The starting design is an antibody Fv modelled against a C-type lysozyme inhibitor domain-containing protein from Rhizobium album. Its light-chain CDR1 lies across the target's strands, while the heavy-chain loops and light-chain CDR3 gather around a neighbouring turn and the strand that follows it. All structures and binding outcomes here come from computation, and none has been measured.

Target sequence: MAGLLVLSASGIPPAKATVLPSYAGSWDCGVGVFTFTRNTYDAGEGPLTAQRVDVEDGSYHFIFDDGYSFWVSVNGREMQWLSDASGDSFTCSRVTN

Starting design: VH: QVQLKESGPGILQPSQTLSLTCSFSGFSLSTYYTEFSWIRQPSGKGLEWLAHIYSLGGEAYNPSLKSRLKISKDTSNNQVFLKITSVDTADTATYYCVQHKFDYWGQGTSVTVSS VL: DIVLTQSPGSLAVSLGQRATISCRASESLKMIFFNLLHWYQQKPGQPPKLLIYRASTRASGIPDRFSGSGSRTDFTLTINPVEADDVATYYCQQSVNNTYTFGAGTKLEIK

A model of the two together, with the target as the first chain:
Amino acid sequence: MAGLLVLSASGIPPAKATVLPSYAGSWDCGVGVFTFTRNTYDAGEGPLTAQRVDVEDGSYHFIFDDGYSFWVSVNGREMQWLSDASGDSFTCSRVTN
Amino acid sequence: QVQLKESGPGILQPSQTLSLTCSFSGFSLSTYYTEFSWIRQPSGKGLEWLAHIYSLGGEAYNPSLKSRLKISKDTSNNQVFLKITSVDTADTATYYCVQHKFDYWGQGTSVTVSS
Amino acid sequence: DIVLTQSPGSLAVSLGQRATISCRASESLKMIFFNLLHWYQQKPGQPPKLLIYRASTRASGIPDRFSGSGSRTDFTLTINPVEADDVATYYCQQSVNNTYTFGAGTKLEIK
């Protein structure tokens, strides 16, 4: 009998909800620890929620409602962070627990 | 109108502590833009960066001078500070307060460490 | 520490000619897409004034006869054509990571 359908339990693709971006986690930037979720950024004064996170060539542009913005780029266990607002820049190391 | 104005002692003696104040006015800054540097220039010589205070409250220092430097800010009173301990004649210079993002410079304050 | 080496130390150029000033960094100044190398002009008795930021972007009000080029470690400021008002000392400055360092400066004169 041709056409017997074998159902798979993997019909749901929830990968977006469970896959964290490369910048997620905590980073030692020298001046402090920067902690990221998918859409939040915390430099030690509590989380700020980004209005949008844009992607360009594997780098991420965090944009906030009040005009604050910065770039991050992750390569292995290093992050480069650059503020559009201040021009401040850091090379950060991933914090391991 | 945007202004940064440095103030300091003018003249001091070797081994004393140099205290500088930068007062800023004429613009509205969020905490995101409250980064500053101190830069000095001896007469007829080049520019030397001393210290930077980040918009997020951290600090960086010129490594050759780090043990003698302390930068701080009070954004609620629109001020940035620099201390240099154990001064000598090599610290004689014009001292500038700088906000890098918008290229704001004070006119500078002259400091002479008398020999 | 990042060291910036500027050359030449001084330069004499005729009015209407091209001036070229070099800045070489001891390590890459690239952060993300951006080369964090900046050019300043300083006239006697005045604080420095920003000309070019992030290697190649002119600051507001700077005429297009000033241009910047280069990437990573090798950068150039070009003034073409040179005018009498351009007599000044020119500095490169980097802003990568926890330090802000200046080149030693290049004095431009009209011959």
């Amino acid at each position: 009998m041709a056409g017997l359908l074998v159902l798979s339990a993997s019909g749901i693709p929830p990968a977006k909800a469970t896959v964290l971006p490369s910048y997620a986690g905590s980073w030692d930037c020298g001046v402090g620890v920067f902690t990221f979720t998918r859409n939040t950024y915390d430099a030690g004064e509590g989380p700020l929620t980004a209005q949008r996170v844009d992607v360009e060539d594997g780098s991420y542009h965090f944009i906030f409602d009040d005009g604050y913005s910065f770039w991050v780029s992750v390569n292995g266990r290093e992050m480069q962070w650059l503020s559009d607002a201040s021009g401040d820049s850091f090379t950060c190391s991933r914090v391991t627990n | 109108q945007v202004q940064l104005k440095e103030s300091g002692p003018g003249i001091l003696q070797p081994s004393q502590t140099l205290s500088l104040t930068c007062s800023f006015s004429g613009f509205s800054l969020s905490t995101y833009y409250t980064e500053f540097s101190w830069i000095r220039q001896p007469s007829g010589k080049g520019l030397e960066w001393l210290a930077h205070i980040y918009s997020l409250g951290g600090e960086a220092y010129n490594p050759s001078l780090k043990s003698r430097l302390k930068i701080s800010k009070d954004t609620s009173n629109n001020q940035v500070f620099l201390k240099i301990t154990s001064v000598d004649t090599a610290d004689t210079a014009t001292y500038y307060c700088v906000q890098h993002k918008f290229d704001y410079w004070g006119q500078g304050t002259s400091v002479t460490v008398s020999s | 520490d990042i060291v910036l080496t500027q050359s030449p130390g001084s330069l004499a150029v005729s009015l209407g000619q091209r001036a070229t000033i070099s800045c070489r960094a001891s390590e890459s100044l690239k952060m993300i897409f951006f080369n964090l190398l900046h050019w300043y002009q300083q006239k006697p008795g005045q604080p420095p004034k920003l000309l070019i930021y992030r290697a190649s972007t002119r600051a507001s009000g700077i005429p297009d006869r000033f241009s910047g080029s280069g990437s990573r470690t090798d950068f150039t400021l070009t003034i073409n054509p040179v005018e009498a008002d351009d007599v000044a000392t020119y500095y490169c400055q980097q802003s990568v990571n926890n330090t802000y360092t200046f080149g030693a400066g290049t004095k431009l004169e009209i011959k």

Binder residues carry H: or L: for the heavy or light chain, and target residues have no prefix. Numbering runs sequentially along each chain rather than by an antibody scheme.

On the light side, L:Met31, L:Ile32, L:Phe33, L:Phe34 and L:Leu36 cover a surface that includes Trp71, Gln80 and Leu82, while L:Ser95 and L:Asn97 hydrogen-bond to Ser89. On the heavy side, H:Lys101 meets the turn from Asp84 to Ser86, and H:Glu35, H:His52, H:Tyr54 and H:Ser55 surround Asp88. This design is the first incumbent, meaning the best so far. Each variant is built on the current incumbent and compared with it.

H:Lys101Asp is predicted to be severely damaging. The lysine hydrogen-bonds to the backbone of Asp84 and rests against Ala85 and Ser86. The variant yields no reliable model of the complex, so its contacts are unknown. A reasonable inference is that a carboxylate is unwelcome beside backbone carbonyls and the acidic Asp84 and Asp88. The lysine stays.

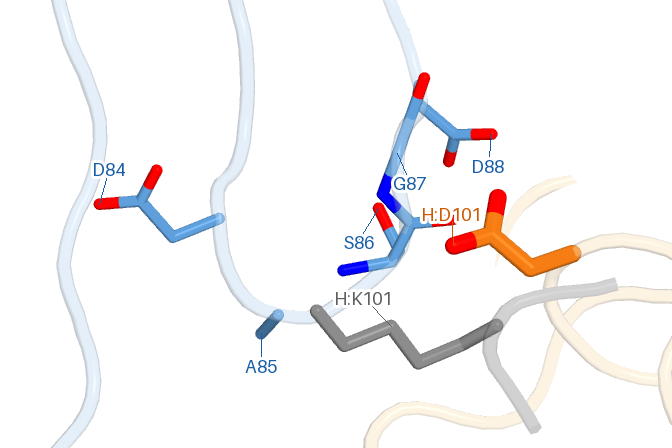
H:Lys101Asp beside target residues Asp84 to Asp88, with the old side chain gray, the new one orange and the target's residues blue. Dashes in these pictures mark polar contacts in a single prediction; a bond that most other predictions lack is treated as absent in the text.

With H:Glu35Ser, predicted binding is improved. The glutamate lies against Ser86 and holds its negative charge close to Asp88, whereas serine hydrogen-bonds to that aspartate. The gain probably comes from turning a repulsion into a favorable polar contact. Nearby, H:Tyr33 picks up a hydrogen bond to Asp66. This variant becomes the incumbent.

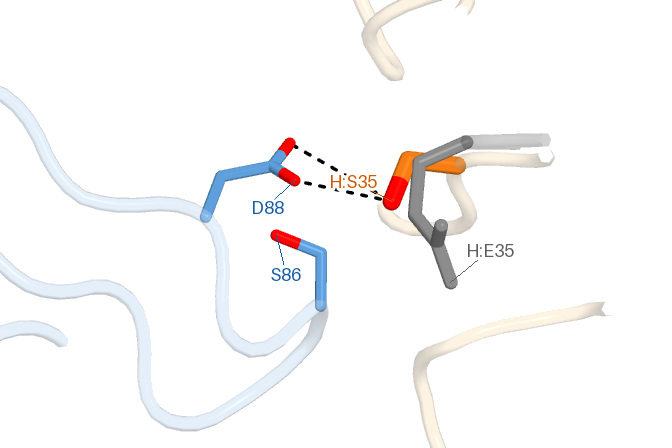
H:Glu35Ser with the target's Ser86 and Asp88.

L:Asn97Thr + L:Tyr100Gly leaves predicted binding essentially unchanged. The asparagine hydrogen-bonds to Ser89 and Thr91, and the tyrosine only grazes Asp88 in the incumbent. Neither replacement keeps a steady contact. New hydrogen bonds from the backbones of L:Val96 to Ser89 and H:Ser55 to Asp88 may compensate. The pair is not carried forward.

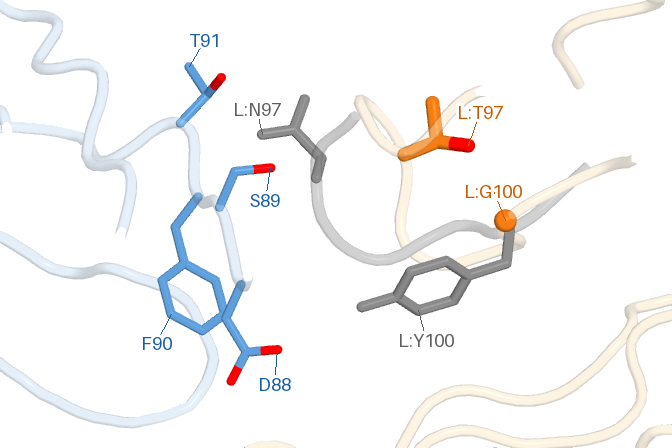
L:Asn97Thr + L:Tyr100Gly along target residues Asp88 to Thr91.

L:Ser95Asn is predicted to be tolerated, without benefit. Its backbone keeps the hydrogen bond to Ser89, and the new amide adds one to the backbone of Gly87. A polar group must give up water to make such a bond, which may cancel the reward. Serine is retained.

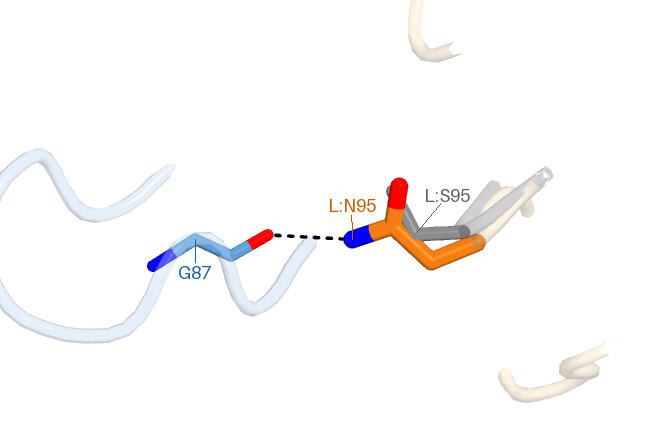
L:Ser95Asn near the target's Gly87.

For H:Tyr33Lys + H:Ser55Lys, the predicted effect is neutral. H:Lys33 replaces the tyrosine's hydrogen bond to Asp66 with a salt bridge and still leans on Tyr68. H:Lys55 pairs with Glu45, where serine only brushes Asp88. Charged groups are costly to desolvate and lysines are costly to immobilize, so the bridges may simply break even. Neither mutation is kept.

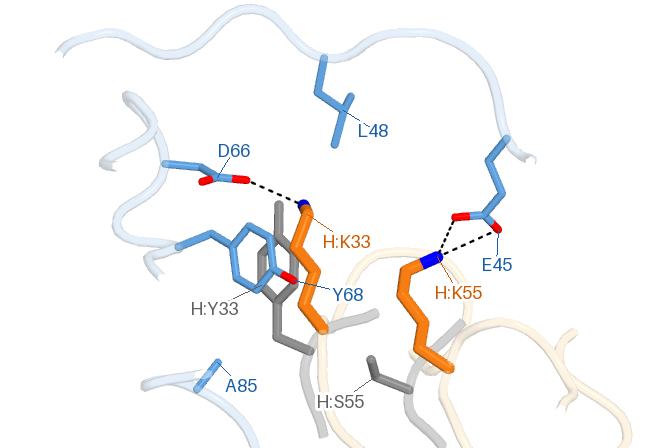
H:Tyr33Lys + H:Ser55Lys with the target's Glu45, Asp66 and Tyr68.

H:Ser35Tyr brings a large predicted loss. The ring presses against Ser86 and Asp88, but the serine's hydrogen bond to Asp88 disappears, as does the one from H:His52. Taken together, glutamate, serine and tyrosine suggest that this position suits a small, neutral donor that leaves room for the aspartate's other partners. H:Ser35 remains.

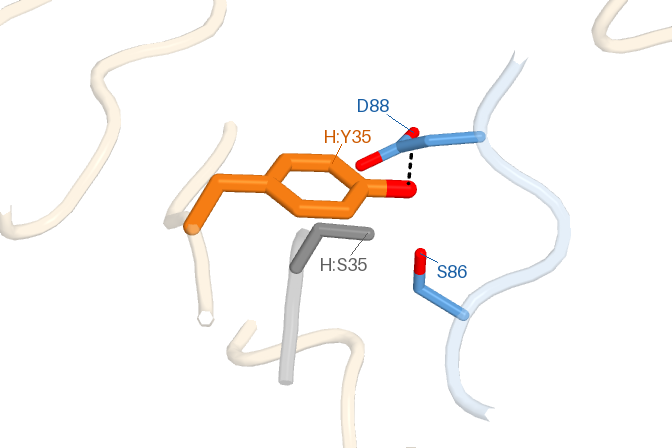
H:Ser35Tyr beside the target's Ser86 and Asp88.

The L:Met31Asn variant is predicted to bind far worse. Methionine packs against Gln80, while the shorter, polar asparagine makes only glancing contact with Gln80 and Ser89. The neighbours shift too: L:Ile32 loses Trp71 and Val72, and L:Phe33 gains Val72 and Ser73. A sizeable nonpolar side chain here seems to help seat the whole loop, and the mutation is dropped.

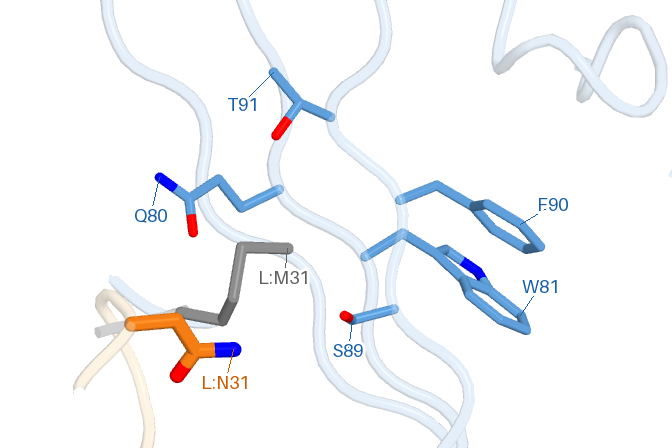
L:Met31Asn among the target's Gln80, Trp81, Ser89 and Phe90.

L:Phe34Tyr makes little difference to predicted binding. Phenylalanine touches both Trp71 and Leu82, and tyrosine keeps only Leu82. Elsewhere, L:Asn98 gains a backbone-to-backbone hydrogen bond with Ser89. Either aromatic ring appears adequate, and the added hydroxyl finds no partner on the target. The incumbent stands.

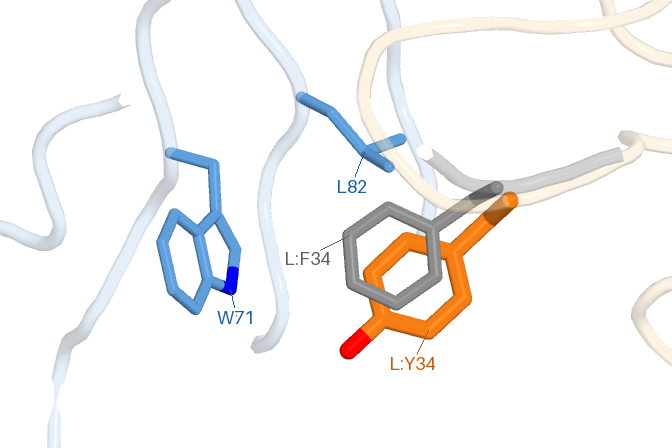
L:Phe34Tyr with the target's Trp71 and Leu82.

The predicted effect of L:Ile32Tyr is strongly negative. Isoleucine fits against Trp71, Val72, Ser73 and Gln80, and its backbone hydrogen-bonds to Gln80. Tyrosine reaches Glu78 with a new hydrogen bond, but of the old contacts it retains only the packing against Gln80. L:Asn97 also loses bonds to Ser89 and Thr91. The long ring probably cannot sit where the compact, branched side chain does, so isoleucine stays.

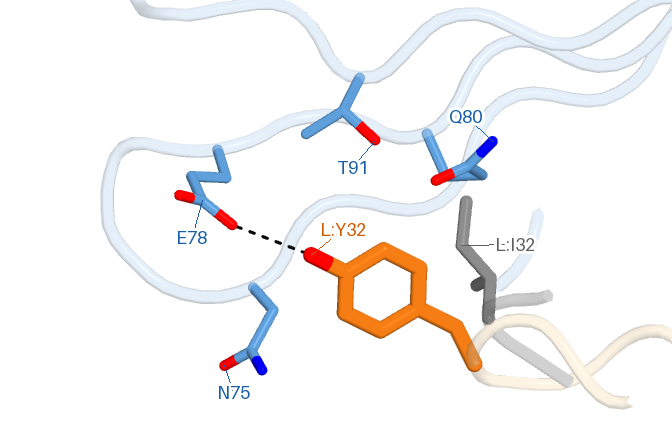
L:Ile32Tyr near the target's Asn75, Glu78 and Gln80, with the old binder laid onto the new pose.

H:Tyr33Arg is predicted to be tolerated, with no net change. Arginine forms a salt bridge with Asp66 in place of the tyrosine's hydrogen bond and preserves the contact with Tyr68. As with lysine earlier, a long side chain with a donor at its tip seems sufficient, and charge adds no evident advantage. Tyrosine is retained.

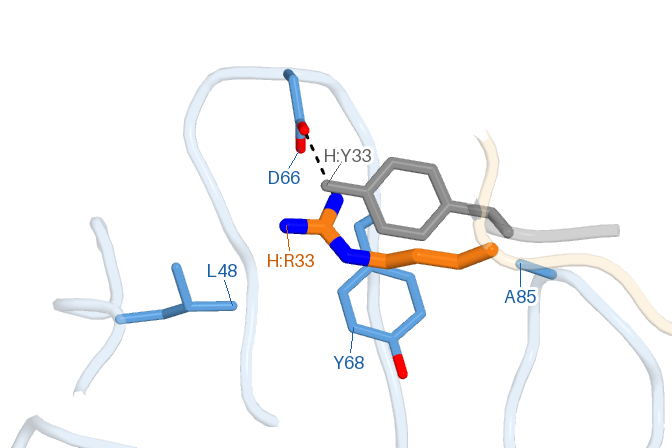
H:Tyr33Arg with the target's Leu48, Asp66 and Tyr68.

With H:Tyr33Leu + L:Ile32His, predicted binding is sharply reduced. Leucine cannot hydrogen-bond to Asp66 and only skims Tyr68, Trp81 and Ser86. Histidine keeps the isoleucine's packing partners, adds Leu82 and hydrogen-bonds to Ser59 and Ser73, but loses the backbone bond to Gln80. The cost could lie in abandoning Asp66, in burying a polar ring, or in both. This variant cannot separate them, and both mutations are discarded.

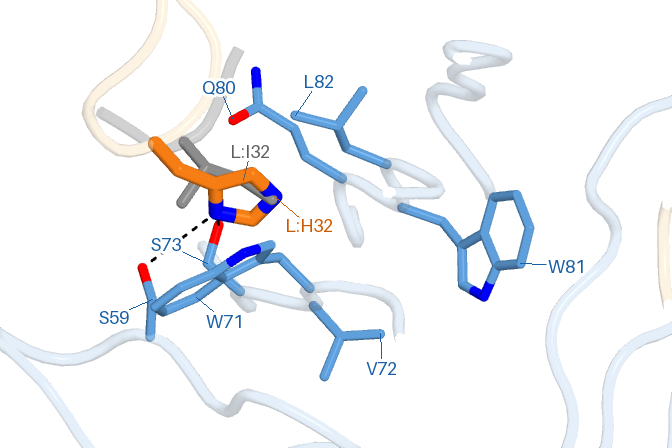
L:Ile32His among the target's Ser59, Trp71, Ser73 and Gln80.

H:Leu56Phe is predicted to be advantageous. In the incumbent, leucine scarcely reaches Ala43, whereas phenylalanine settles against Val31, Phe34, Ala43 and Phe90. These target residues form a hydrophobic patch, and covering it with a broad ring is the likely source of the gain. H:His100 and H:Lys101 also gain contact with Ser86, and the lysine hydrogen-bonds to the Asp84 backbone. The incumbent now carries H:Glu35Ser + H:Leu56Phe.

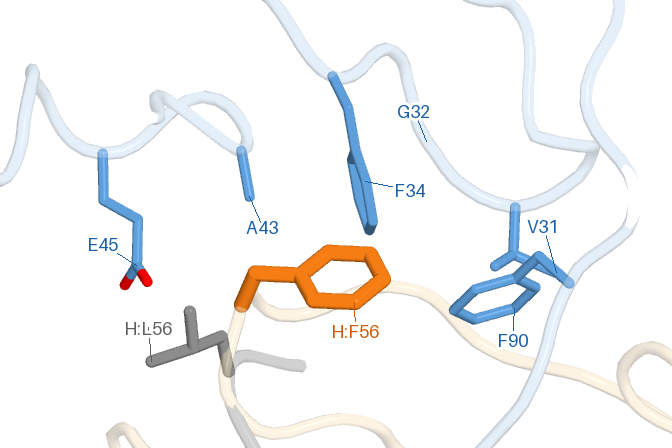
H:Leu56Phe with the target's Val31, Phe34, Ala43 and Phe90.

L:Ser95Asn, made on this new incumbent, again leaves predicted binding unchanged. The amide reaches the Gly87 backbone as before, and the main-chain bond to Ser89 persists. The same result in two backgrounds strengthens the inference that this extra hydrogen bond is worth little. The mutation is not adopted.

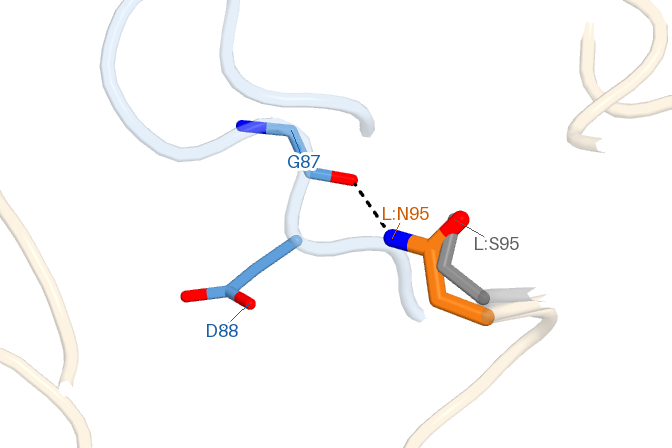
L:Ser95Asn beside the target's Gly87 and Asp88.

L:Ser95Gly gives neither a predicted gain nor a loss. Glycine remains only loosely in touch with Ser89, and the backbone hydrogen bonds to that residue from both this position and L:Asn97 are gone. L:Asn98 gains a bond to the backbone of Cys29. The loop seems able to trade polar contacts at little cost. Serine stays in place.

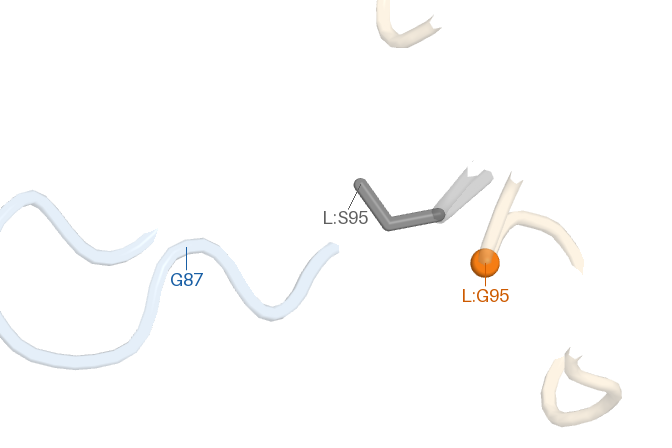
L:Ser95Gly near the target's Gly87.

The H:Phe56Ser variant is predicted to bind worse. Serine gives up the packing against Val31, Phe34, Ala43 and Phe90, leaving a faint contact with Glu45. L:Asn98 also loses its contact with Val31. Since neither leucine nor serine covers the patch as phenylalanine does, the result supports hydrophobic burial as the ring's contribution. H:Phe56 is kept.

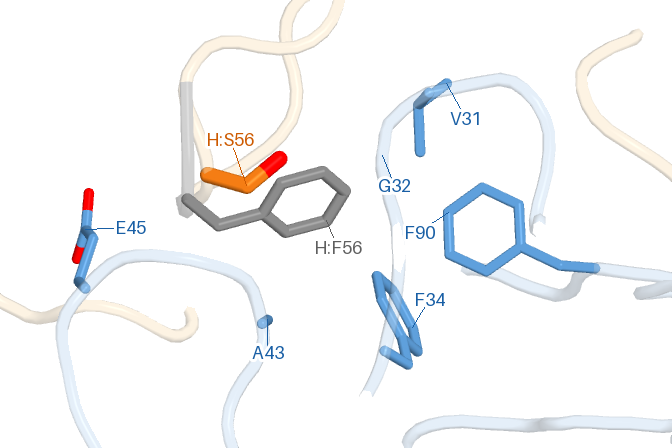
H:Phe56Ser with the target's Val31, Phe34, Glu45 and Phe90.

H:Lys101Asn + L:Met31Phe produces a predicted gain. Asparagine hydrogen-bonds to the backbones of both Asp84 and Ala85, where lysine bonds only to Asp84, and it lies against Ala85, Ser86 and Gly87. A neutral amide plausibly suits the exposed backbone of this turn, so positive charge appears dispensable. Phenylalanine keeps the methionine's contacts with Gln80, Ser89 and Phe90 and adds Trp81 and Leu82. Both mutations enlarge their footprint, but neither is tested alone, so the credit belongs to the pair. Both are carried forward.

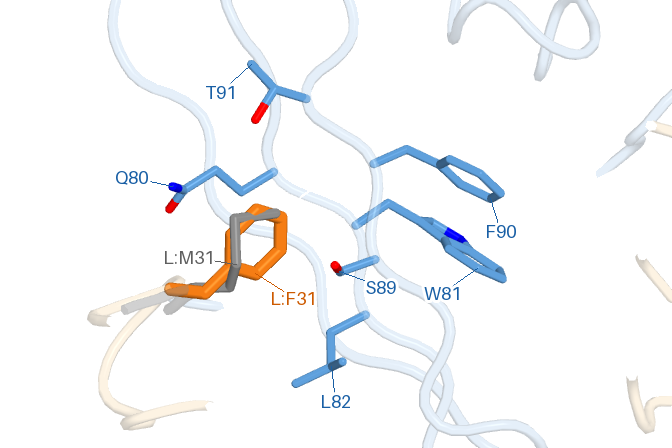
L:Met31Phe among the target's Gln80, Trp81, Leu82, Ser89 and Phe90.

The best design overall is H:Glu35Ser + H:Leu56Phe + H:Lys101Asn + L:Met31Phe. It is predicted to bind far better than the starting design, and its interface is modelled with confidence.

Final design: VH: QVQLKESGPGILQPSQTLSLTCSFSGFSLSTYYTSFSWIRQPSGKGLEWLAHIYSFGGEAYNPSLKSRLKISKDTSNNQVFLKITSVDTADTATYYCVQHNFDYWGQGTSVTVSS VL: DIVLTQSPGSLAVSLGQRATISCRASESLKFIFFNLLHWYQQKPGQPPKLLIYRASTRASGIPDRFSGSGSRTDFTLTINPVEADDVATYYCQQSVNNTYTFGAGTKLEIK

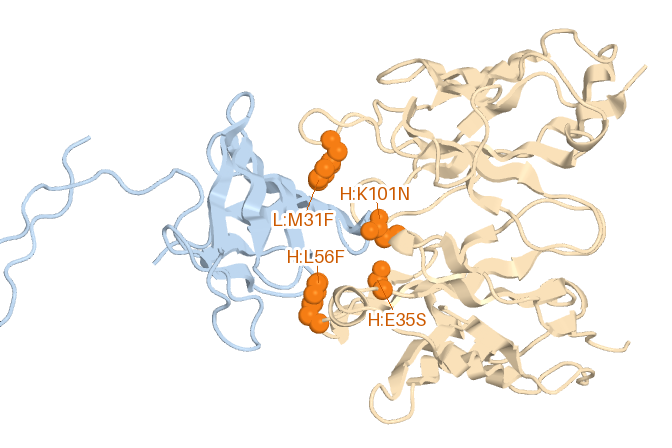
The whole final complex, with the target pale blue, the binder pale orange and the side chains that differ from the start as orange spheres.

Against this target, the predictions favor two areas of nonpolar packing with neutral hydrogen-bond donors between them. One area is light-chain CDR1, which covers Trp71, Gln80 and Leu82 best with a large nonpolar residue at L:31, a compact isoleucine at L:32 and either phenylalanine or tyrosine at L:34. The other is an aromatic ring at H:56, beside H:Tyr54, on the target's Val31, Phe34 and Phe90. Between them, a small donor at H:35 joins H:His52 in bonding to Asp88, and a donor at H:101, asparagine in the best design, meets the backbone of the Asp84 turn.

The predictions are more permissive at H:33, where tyrosine, lysine and arginine all reach Asp66, and at L:95, L:97 and L:100, where contacts come and go with little effect. They argue against acidic side chains at H:35 and H:101, a bulky ring at H:35 or L:32, and small polar residues at L:31 and H:56. An added salt bridge or hydrogen bond does not by itself ensure better predicted binding, especially when close packing is lost in making it.